# A nanobody against the helical face of a bacterial transcriptional regulator

The chemical problem at this site is one of mixed character. The target, a bacterial transcriptional regulator, presents a largely helical surface on which aromatic rings, aliphatic side chains, glycines and charged groups lie close together. A binder must cover the nonpolar parts without leaving polar groups buried and unpaired.

Target sequence: MANEICPVRDVIARISDKWSILSIYALGAYGKLRFSELIHKIDGISHRMLTVTLRNLEGDGYIKRTVYAEVPPRVDYELTELGRSLMQELSGIIGWAEKNGKEILAFRNKK

Starting nanobody: EVQLVESGGGLVQAGGSLRLSCAASGRTFEVAAMGWFRQAPGKERTFVARIYLAIGATYYADSVKGRFTISRDNAKNTVYLQMNSLKPEDTAIYYCAAQIILKTFGTESYWGQGTQVTVSS

Predicted complex (target, then binder):
């Protein structure tokens, strides 16, 4: 009924998809990247999907887009301070996944 | 393609401190993270700490949180592990690792030869 913002649910929903997580991770791992470099770093993402993903991440303040007046124009993406803080939390989840991955896969693969 | 040289190991009494260094050379532009693992006699190599070189994000094993600090000097392609409040159970060969993140988001790791840390009681 009332559209009360639940910041936890809304924040999580906006970044829970595969492409958002991988884009933040690629920028956290490698720093400032161009669109074409992100396409190369993220296996299987389409240009359309990366465009939508970056727009949403920029709109929520996780990344900033910088346009350089060159010929042709250069556009770079990088994490903001907020995006860096999110990457800090993601590094913990990645570490957890590395620690527990064999157990999870064994459970998934039981006959 | 990436060579790693650790240094700074040695013998120290419990409660003491050591600082490990790991210098990377070769194709270091592809390295996303560097970190430390350790292997005690008769045990598996286990994770200690990781730092993502571009932004400095860190992650620590629970057993070393609050006692160990990983840091980087990107100009020297070097990472450090400051180890404080050392305990006998920290005794191990400490290996530096450099990690490249593949397009599938799996990792390819390069390892140093290790440096011995011995903590006497």
């Amino acid at each position: 009924m009332a559209n009360e913002i639940c910041p936890v649910r809304d924040v999580i929903a906006r970044i829970s998809d595969k492409w958002s997580i991988l884009s933040i991770y690629a920028l956290g791992a490698y720093g400032k990247l161009r669109f074409s470099e992100l396409i190369h770093k993220i296996d299987g993402i389409s240009h359309r999907m990366l465009t939508v993903t970056l727009r949403n991440l920029e709109g929520d303040g996780y990344i900033k887009r910088t346009v350089y007046a060159e010929v042709p124009p250069r556009v770079d993406y990088e994490l903001t301070e907020l995006g860096r803080s999110l990457m800090q939390e993601l590094s913990g989840i990645i570490g957890w996944a590395e620690k527990n991955g064999k157990e999870i896969l064994a459970f998934r693969n039981k006959k | 393609e990436v060579q790693l040289v650790e240094s700074g190991g040695g013998l120290v009494q419990a409660g003491g401190s050591l600082r490990l260094s790991c210098a990377a050379s070769g194709r270091t532009f592809e390295v996303a993270a560097m970190g430390w693992f350790r292997q005690a006699p008769g045990k598996e190599r286990t994770f200690v700490a990781r730092i993502y070189l571009a932004i400095g994000a860190t992650y620590y094993a629970d057993s070393v949180k609050g006692r160990f600090t990983i840091s980087r000097d990107n100009a020297k392609n070097t990472v450090y592990l400051q180890m404080n409040s050392l305990k006998p159970e920290d005794t191990a060969i400490y290996y530096c690792a450099a990690q490249i993140i593949l397009k599938t988001f799996g990792t390819e790791s390069y390892w140093g030869q290790g440096t011995q840390v011995t903590v006497s009681s």

Residues are numbered sequentially along each chain, not by an antibody convention. Every structure and effect on binding described here is a plausible estimate from computation, not a measurement. Each variant is built on the running best and compared with it.

## The charged edge and neighboring loop contacts

R50H replaces the binder's Arg50, a CDR2 residue that forms a salt bridge with the target's Glu98. The variant is predicted to associate far less readily than the running best, here the starting design. No reliable pose emerges. Histidine is shorter and mostly uncharged, so it probably cannot sustain the ion pair.

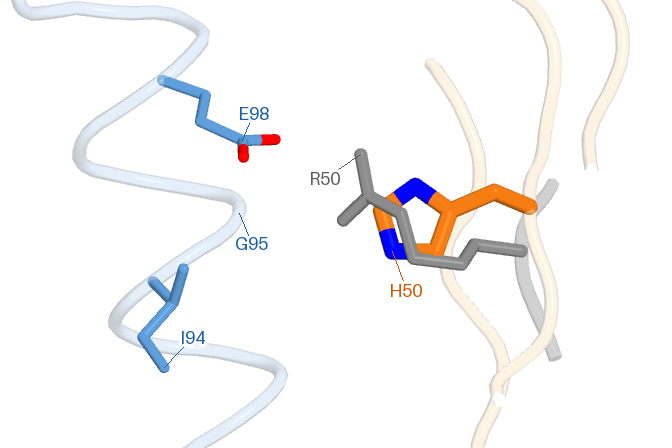
R50H near the target's Ile94, Gly95 and Glu98, with the old side chain gray, the new one orange and target residues blue. Dashes in these pictures mark polar contacts in a single prediction; a bond that most other predictions lack is treated as absent in the text.

R50H+I101P adds a mutation in CDR3, where Ile101 lies against the target's Tyr25 and Tyr30 and makes a backbone hydrogen bond to the latter. With both in place, the target is predicted to be engaged far worse. The pose is again uncertain. Proline constrains the backbone, but R50H alone suffices for such a loss, so its effect is unknown.

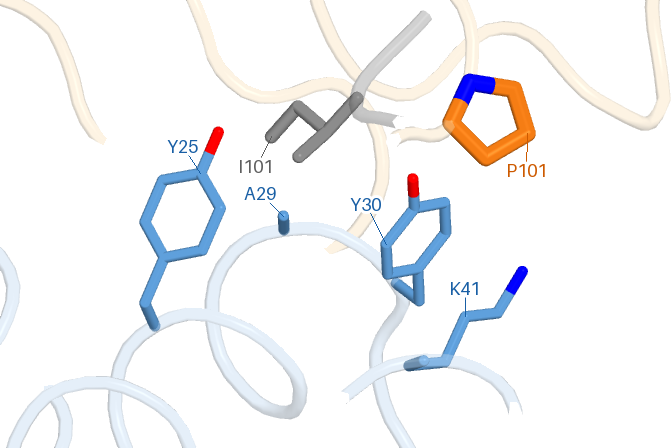
I101P among the target's Tyr25, Ala29, Tyr30 and Lys41.

R50N+A57H alters the same arginine and CDR2's Ala57, which rests on the target's Gln88. Provided both are present, the binder's hold is expected to loosen greatly. The complex cannot be placed with confidence. Neutral asparagine cannot form the salt bridge, though the bulk of histidine may also matter.

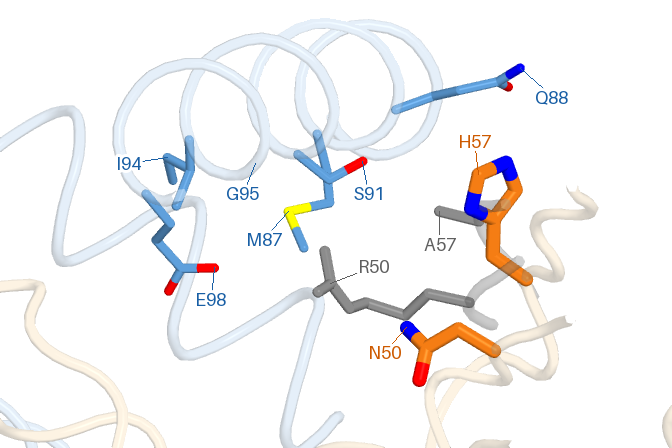
R50N+A57H near the target's Met87, Gln88, Ser91 and Glu98.

A54M+K103Q changes CDR2's Ala54, which contacts the target's Tyr30, and CDR3's Lys103, which touches the target's His40 and pairs backbone to backbone with Asp43. The computed verdict is greatly reduced binding. Without a dependable pose, crowding by methionine cannot be distinguished from loss of the lysine. The starting design remains the running best.

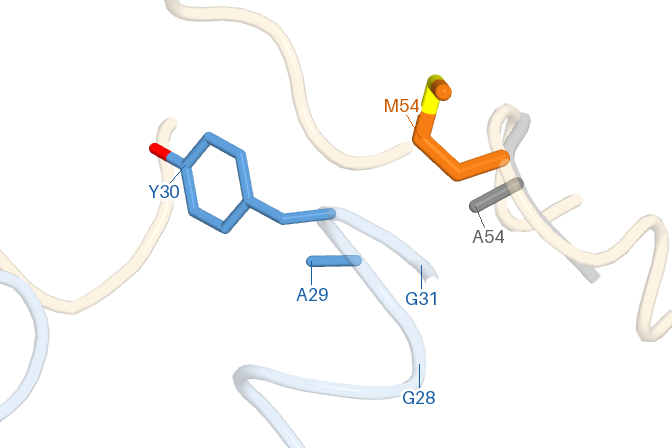
A54M beside the target's Gly28, Ala29, Tyr30 and Gly31.

## The CDR3 loop

T104G removes the side chain of the binder's Thr104, which only grazes the target's Asp43. This variant is predicted to associate more readily and becomes the running best. Gly104 forms a main-chain hydrogen bond with the target's Lys41, while the binder's Phe105 exchanges contact with the target's Ile42 for Ile94. Glycine permits backbone angles that threonine resists, which probably lets the loop settle.

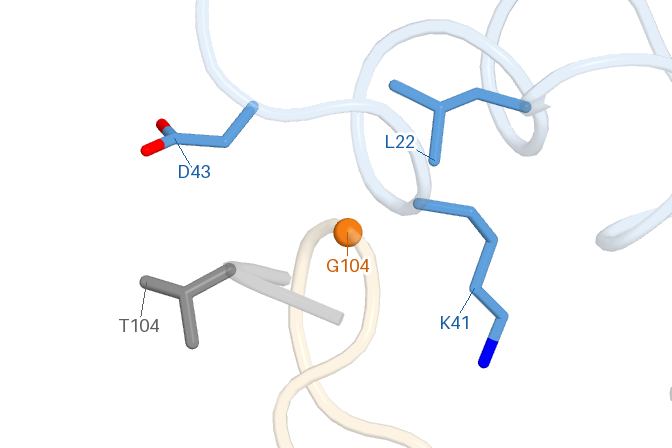
T104G near the target's Leu22, Lys41 and Asp43.

I100V+I101Y shortens the binder's Ile100, which scarcely reaches the target's Tyr30, and enlarges Ile101, which contacts both target tyrosines. With this pair in place, modelled engagement is far worse, and the pair is discarded. No convincing pose is found. An added ring may crowd the tyrosines, but the two mutations cannot be separated.

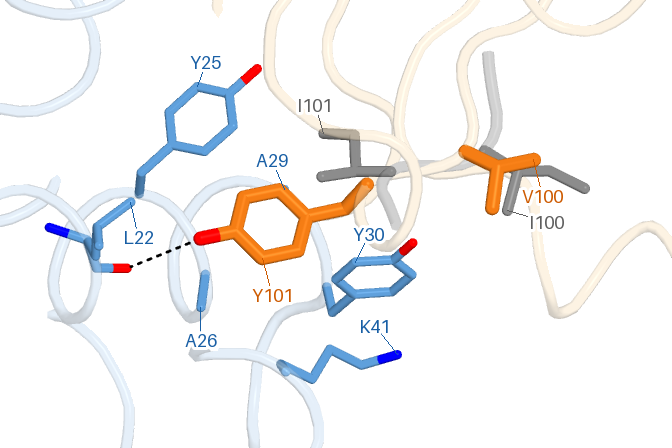
I100V+I101Y near the target's Tyr25, Ala26, Tyr30 and Lys41.

## CDR2 along the target's helices

F29S+I55V changes CDR1's Phe29, which has no consistent target contact, and CDR2's Ile55, which meets the target's Gly28, Arg84 and Met87. Provided both are present, the hold is expected to tighten, and both are carried forward. Ser29 also makes no lasting contact. Val55 keeps Gly28 and Arg84, leaving Met87 to the binder's Ala57, and framework Asp62 gains a salt bridge with the target's Lys99. The smaller side chain may let CDR2 seat more closely.

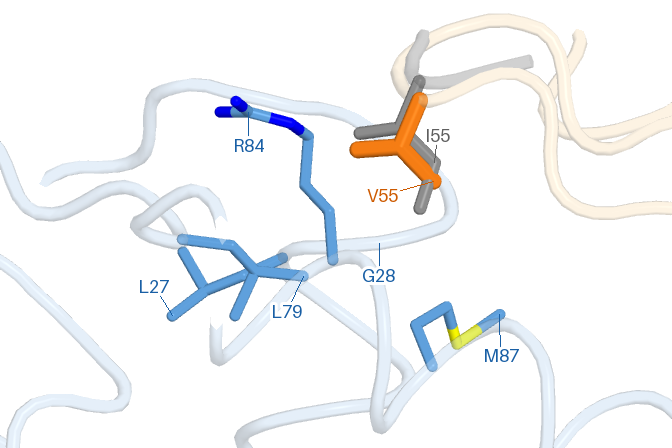
I55V among the target's Leu27, Gly28, Arg84 and Met87.

A57N+Y59K replaces the binder's Ala57, now against the target's Met87 and Gln88, and Tyr59, which covers the target's Gly92 and Gly95. The predicted verdict is sharply reduced binding. Asn57 hydrogen-bonds to Gln88 and the backbone of the target's Arg84, but Lys59 finds no stable partner. Both salt bridges disappear, as does the bond from the binder's Thr58 backbone to the target's Ser91. The new hydrogen bonds apparently fail to compensate.

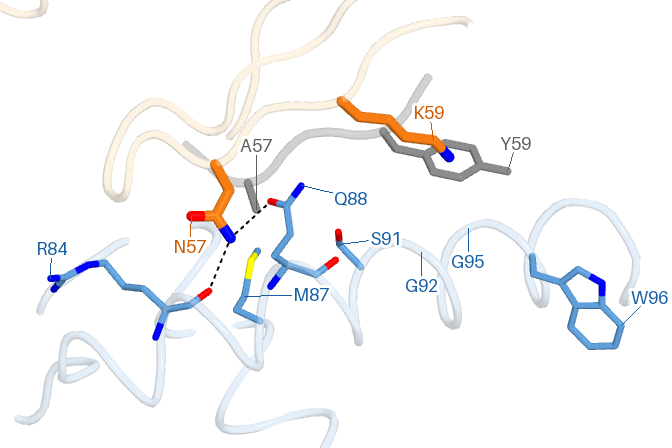
A57N+Y59K along the target's Arg84, Gln88, Gly92 and Gly95.

V55I restores isoleucine in place of the binder's Val55, which contacts the target's Gly28 and Arg84. The variant is predicted to associate less readily, so valine stays. Ile55 regains the target's Met87, while the binder's Ala57 loses it. This reversal isolates a benefit of valine and suggests that one extra carbon hinders the fit of the loop.

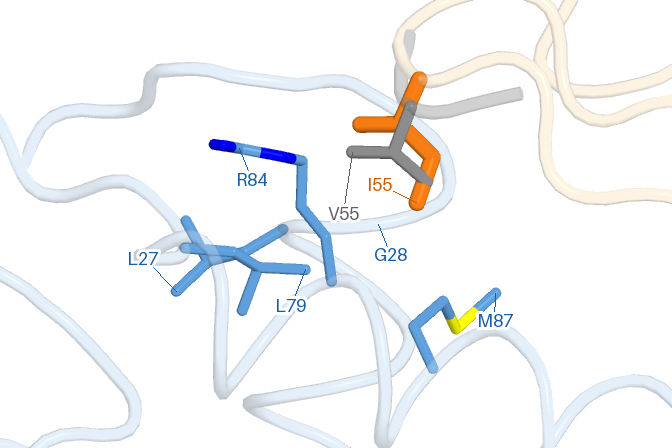
V55I among the target's Leu27, Gly28, Arg84 and Met87.

## The flanks and tip of CDR3

Q99K+E108V changes the binder's Gln99 and Glu108, neither of which touches the target consistently. With both in place, the target is predicted to be engaged better, giving a new running best. The binder's Lys99 joins Arg50 in pairing with the target's Glu98, while Val108 remains without a steady contact. The binder's Phe105 adds packing against the target's Ile21 and a backbone hydrogen bond to Tyr25, and Val55 gains a main-chain bond with the target's Gly28. The new ion pair is a plausible cause, although removing the glutamate's charge may contribute.

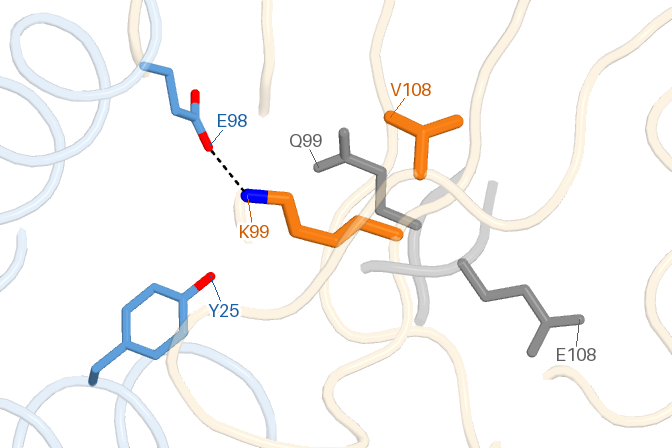
Q99K+E108V with the target's Tyr25 and Glu98.

I100L+F105L alters the binder's Ile100, marginally in contact with the target's Tyr30, and Phe105, which nestles among the target's Ile21, Leu22, Tyr25 and Ile94. Provided both are present, the hold is expected to loosen markedly, and neither is kept. Leu100 has no regular contact, and Leu105 meets the target's Leu22, Ala26 and Lys41, keeping only Leu22 of the former partners. Val55 also loses its bond to the target's Gly28. Leucine probably fills the hydrophobic patch less well than a ring, though its effect is not isolated.

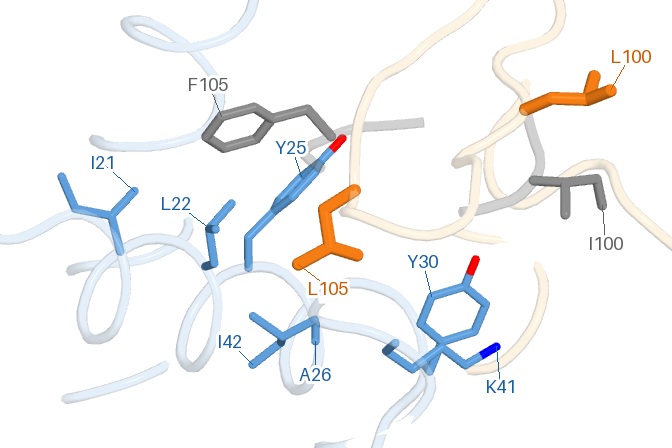
I100L+F105L near the target's Ile21, Leu22, Tyr25 and Tyr30.

## Aromatic contacts and their surroundings

Y59K, this time alone, replaces the binder's ring over the target's Gly92 and Gly95. The computed verdict is much reduced binding. Lys59 merely brushes Gly92, and the binder's Arg50 trades its salt bridge for a hydrogen bond to the target's Ser91. Glycines expose a flat stretch of helix that likely suits a ring better than a flexible, charged chain. This mutation could also account for the predicted loss with A57N+Y59K.

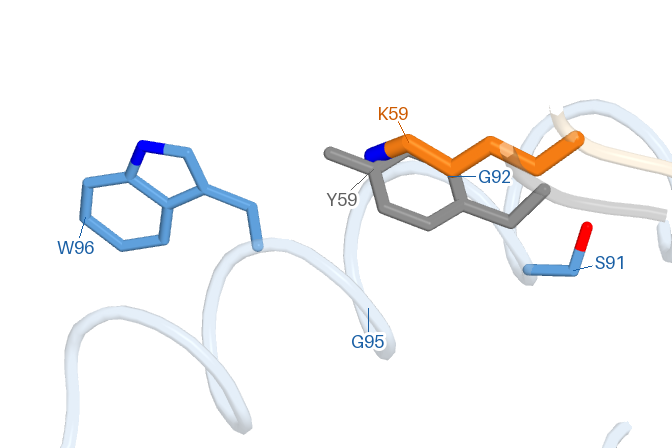
Y59K beside the target's Ser91, Gly92, Gly95 and Trp96.

E30I+L53I changes CDR1's Glu30, whose backbone hydrogen-bonds to the target's Tyr30, and CDR2's Leu53, which lightly touches the target's Ala29. The variant is predicted to associate far less readily and is set aside. Both contacts persist with the isoleucines, so the contacts do not explain the result.

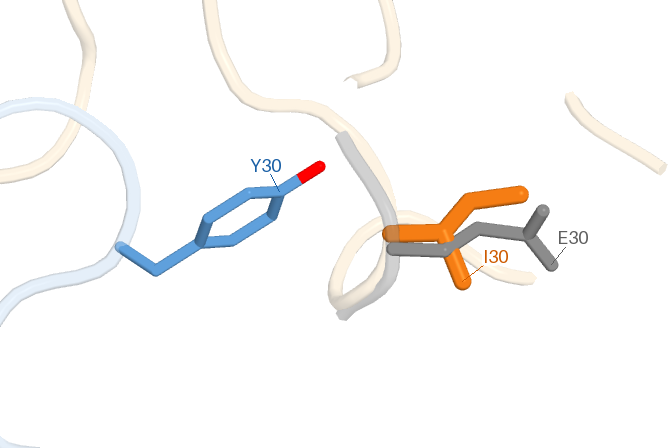
E30I beside the target's Tyr30.

Y52F+Y59G removes the hydroxyl of the binder's Tyr52, which lies among the target's Tyr25, Ala29, Met87 and Ser91, and the whole side chain of Tyr59, which covers the two helix glycines. With both in place, modelled engagement is far worse. Phe52 retains the packing, but Gly59 loses its contacts, and the binder's Arg50 again parts from the target's Glu98. The resemblance to Y59K suggests that the missing ring matters most, without clearing Y52F.

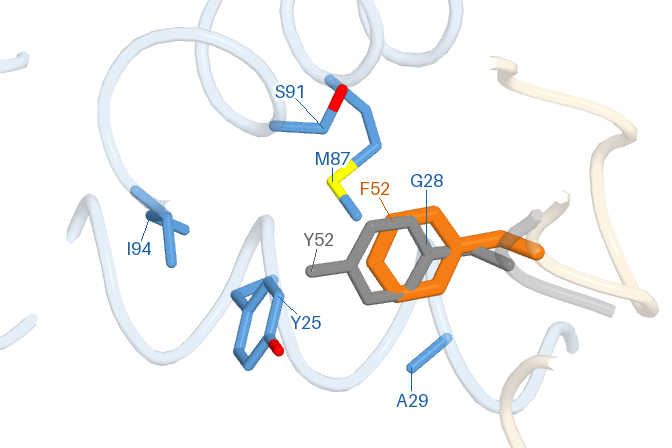
Y52F among the target's Tyr25, Ala29, Met87 and Ser91.

A32F+I101Q changes CDR1's Ala32, which touches the target's Tyr30, and CDR3's Ile101, which lies against Tyr25 and Tyr30. Provided both are present, the hold is expected to loosen, so the running best stands. Phe32 extends to the target's Tyr25 and Ala29, but Gln101 makes no steady contact, and the binder's Glu30 and Val55 lose their backbone hydrogen bonds. The added ring apparently does not replace the isoleucine's packing, and may itself displace the loops.

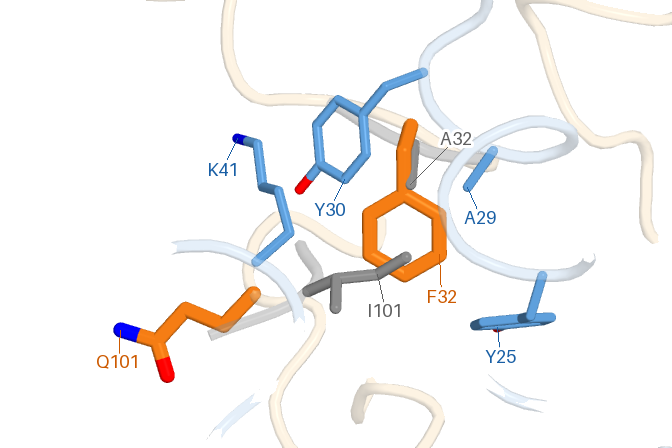
A32F+I101Q near the target's Tyr25, Ala29, Tyr30 and Lys41.

R50Y+G56L replaces the binder's Arg50, paired with the target's Glu98, and Gly56, which just reaches the target's Gln88. The predicted verdict is greatly reduced binding. Tyr50 and Leu56 only skim those residues, and the salt bridge between the binder's Asp62 and the target's Lys99 is lost. As with the other arginine replacements, the missing charge is a likely cause, though leucine may also strain CDR2.

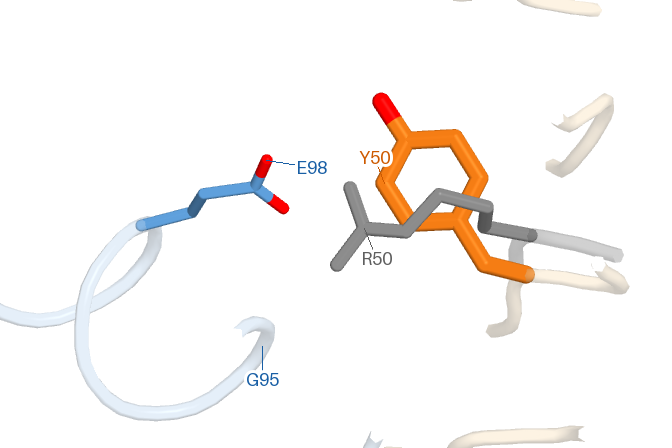
R50Y near the target's Gly95 and Glu98.

## What the target asks of a binder

The best design overall carries F29S+I55V+Q99K+T104G+E108V. It is predicted to bind far better than the starting nanobody, with moderate confidence in the modelled interface.

Final nanobody: EVQLVESGGGLVQAGGSLRLSCAASGRTSEVAAMGWFRQAPGKERTFVARIYLAVGATYYADSVKGRFTISRDNAKNTVYLQMNSLKPEDTAIYYCAAKIILKGFGTVSYWGQGTQVTVSS

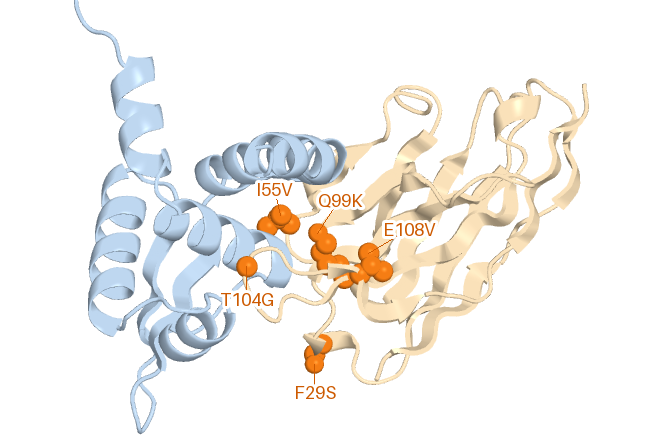
The whole final complex, with the target pale blue, the binder pale orange and side chains that differ from the start as orange spheres.

The predictions favor long, positive side chains at binder positions 50 and 99, facing the target's Glu98, with framework Asp62 opposite the target's Lys99. They favor a ring at position 59 over the helix glycines. The binder's Tyr52, Ile101 and Phe105 supply nonpolar packing around the target's Tyr25, although their mutations are seen only in combinations.

Elsewhere, small residues are preferred: valine over isoleucine at position 55, and glycine over threonine at 104. The modelled results argue against replacing Arg50, removing the ring of Tyr59, or, more tentatively, enlarging the binder's alanines at 32, 54 and 57. A new local contact appears to be worth little when it comes at the expense of the salt bridges and backbone hydrogen bonds around it.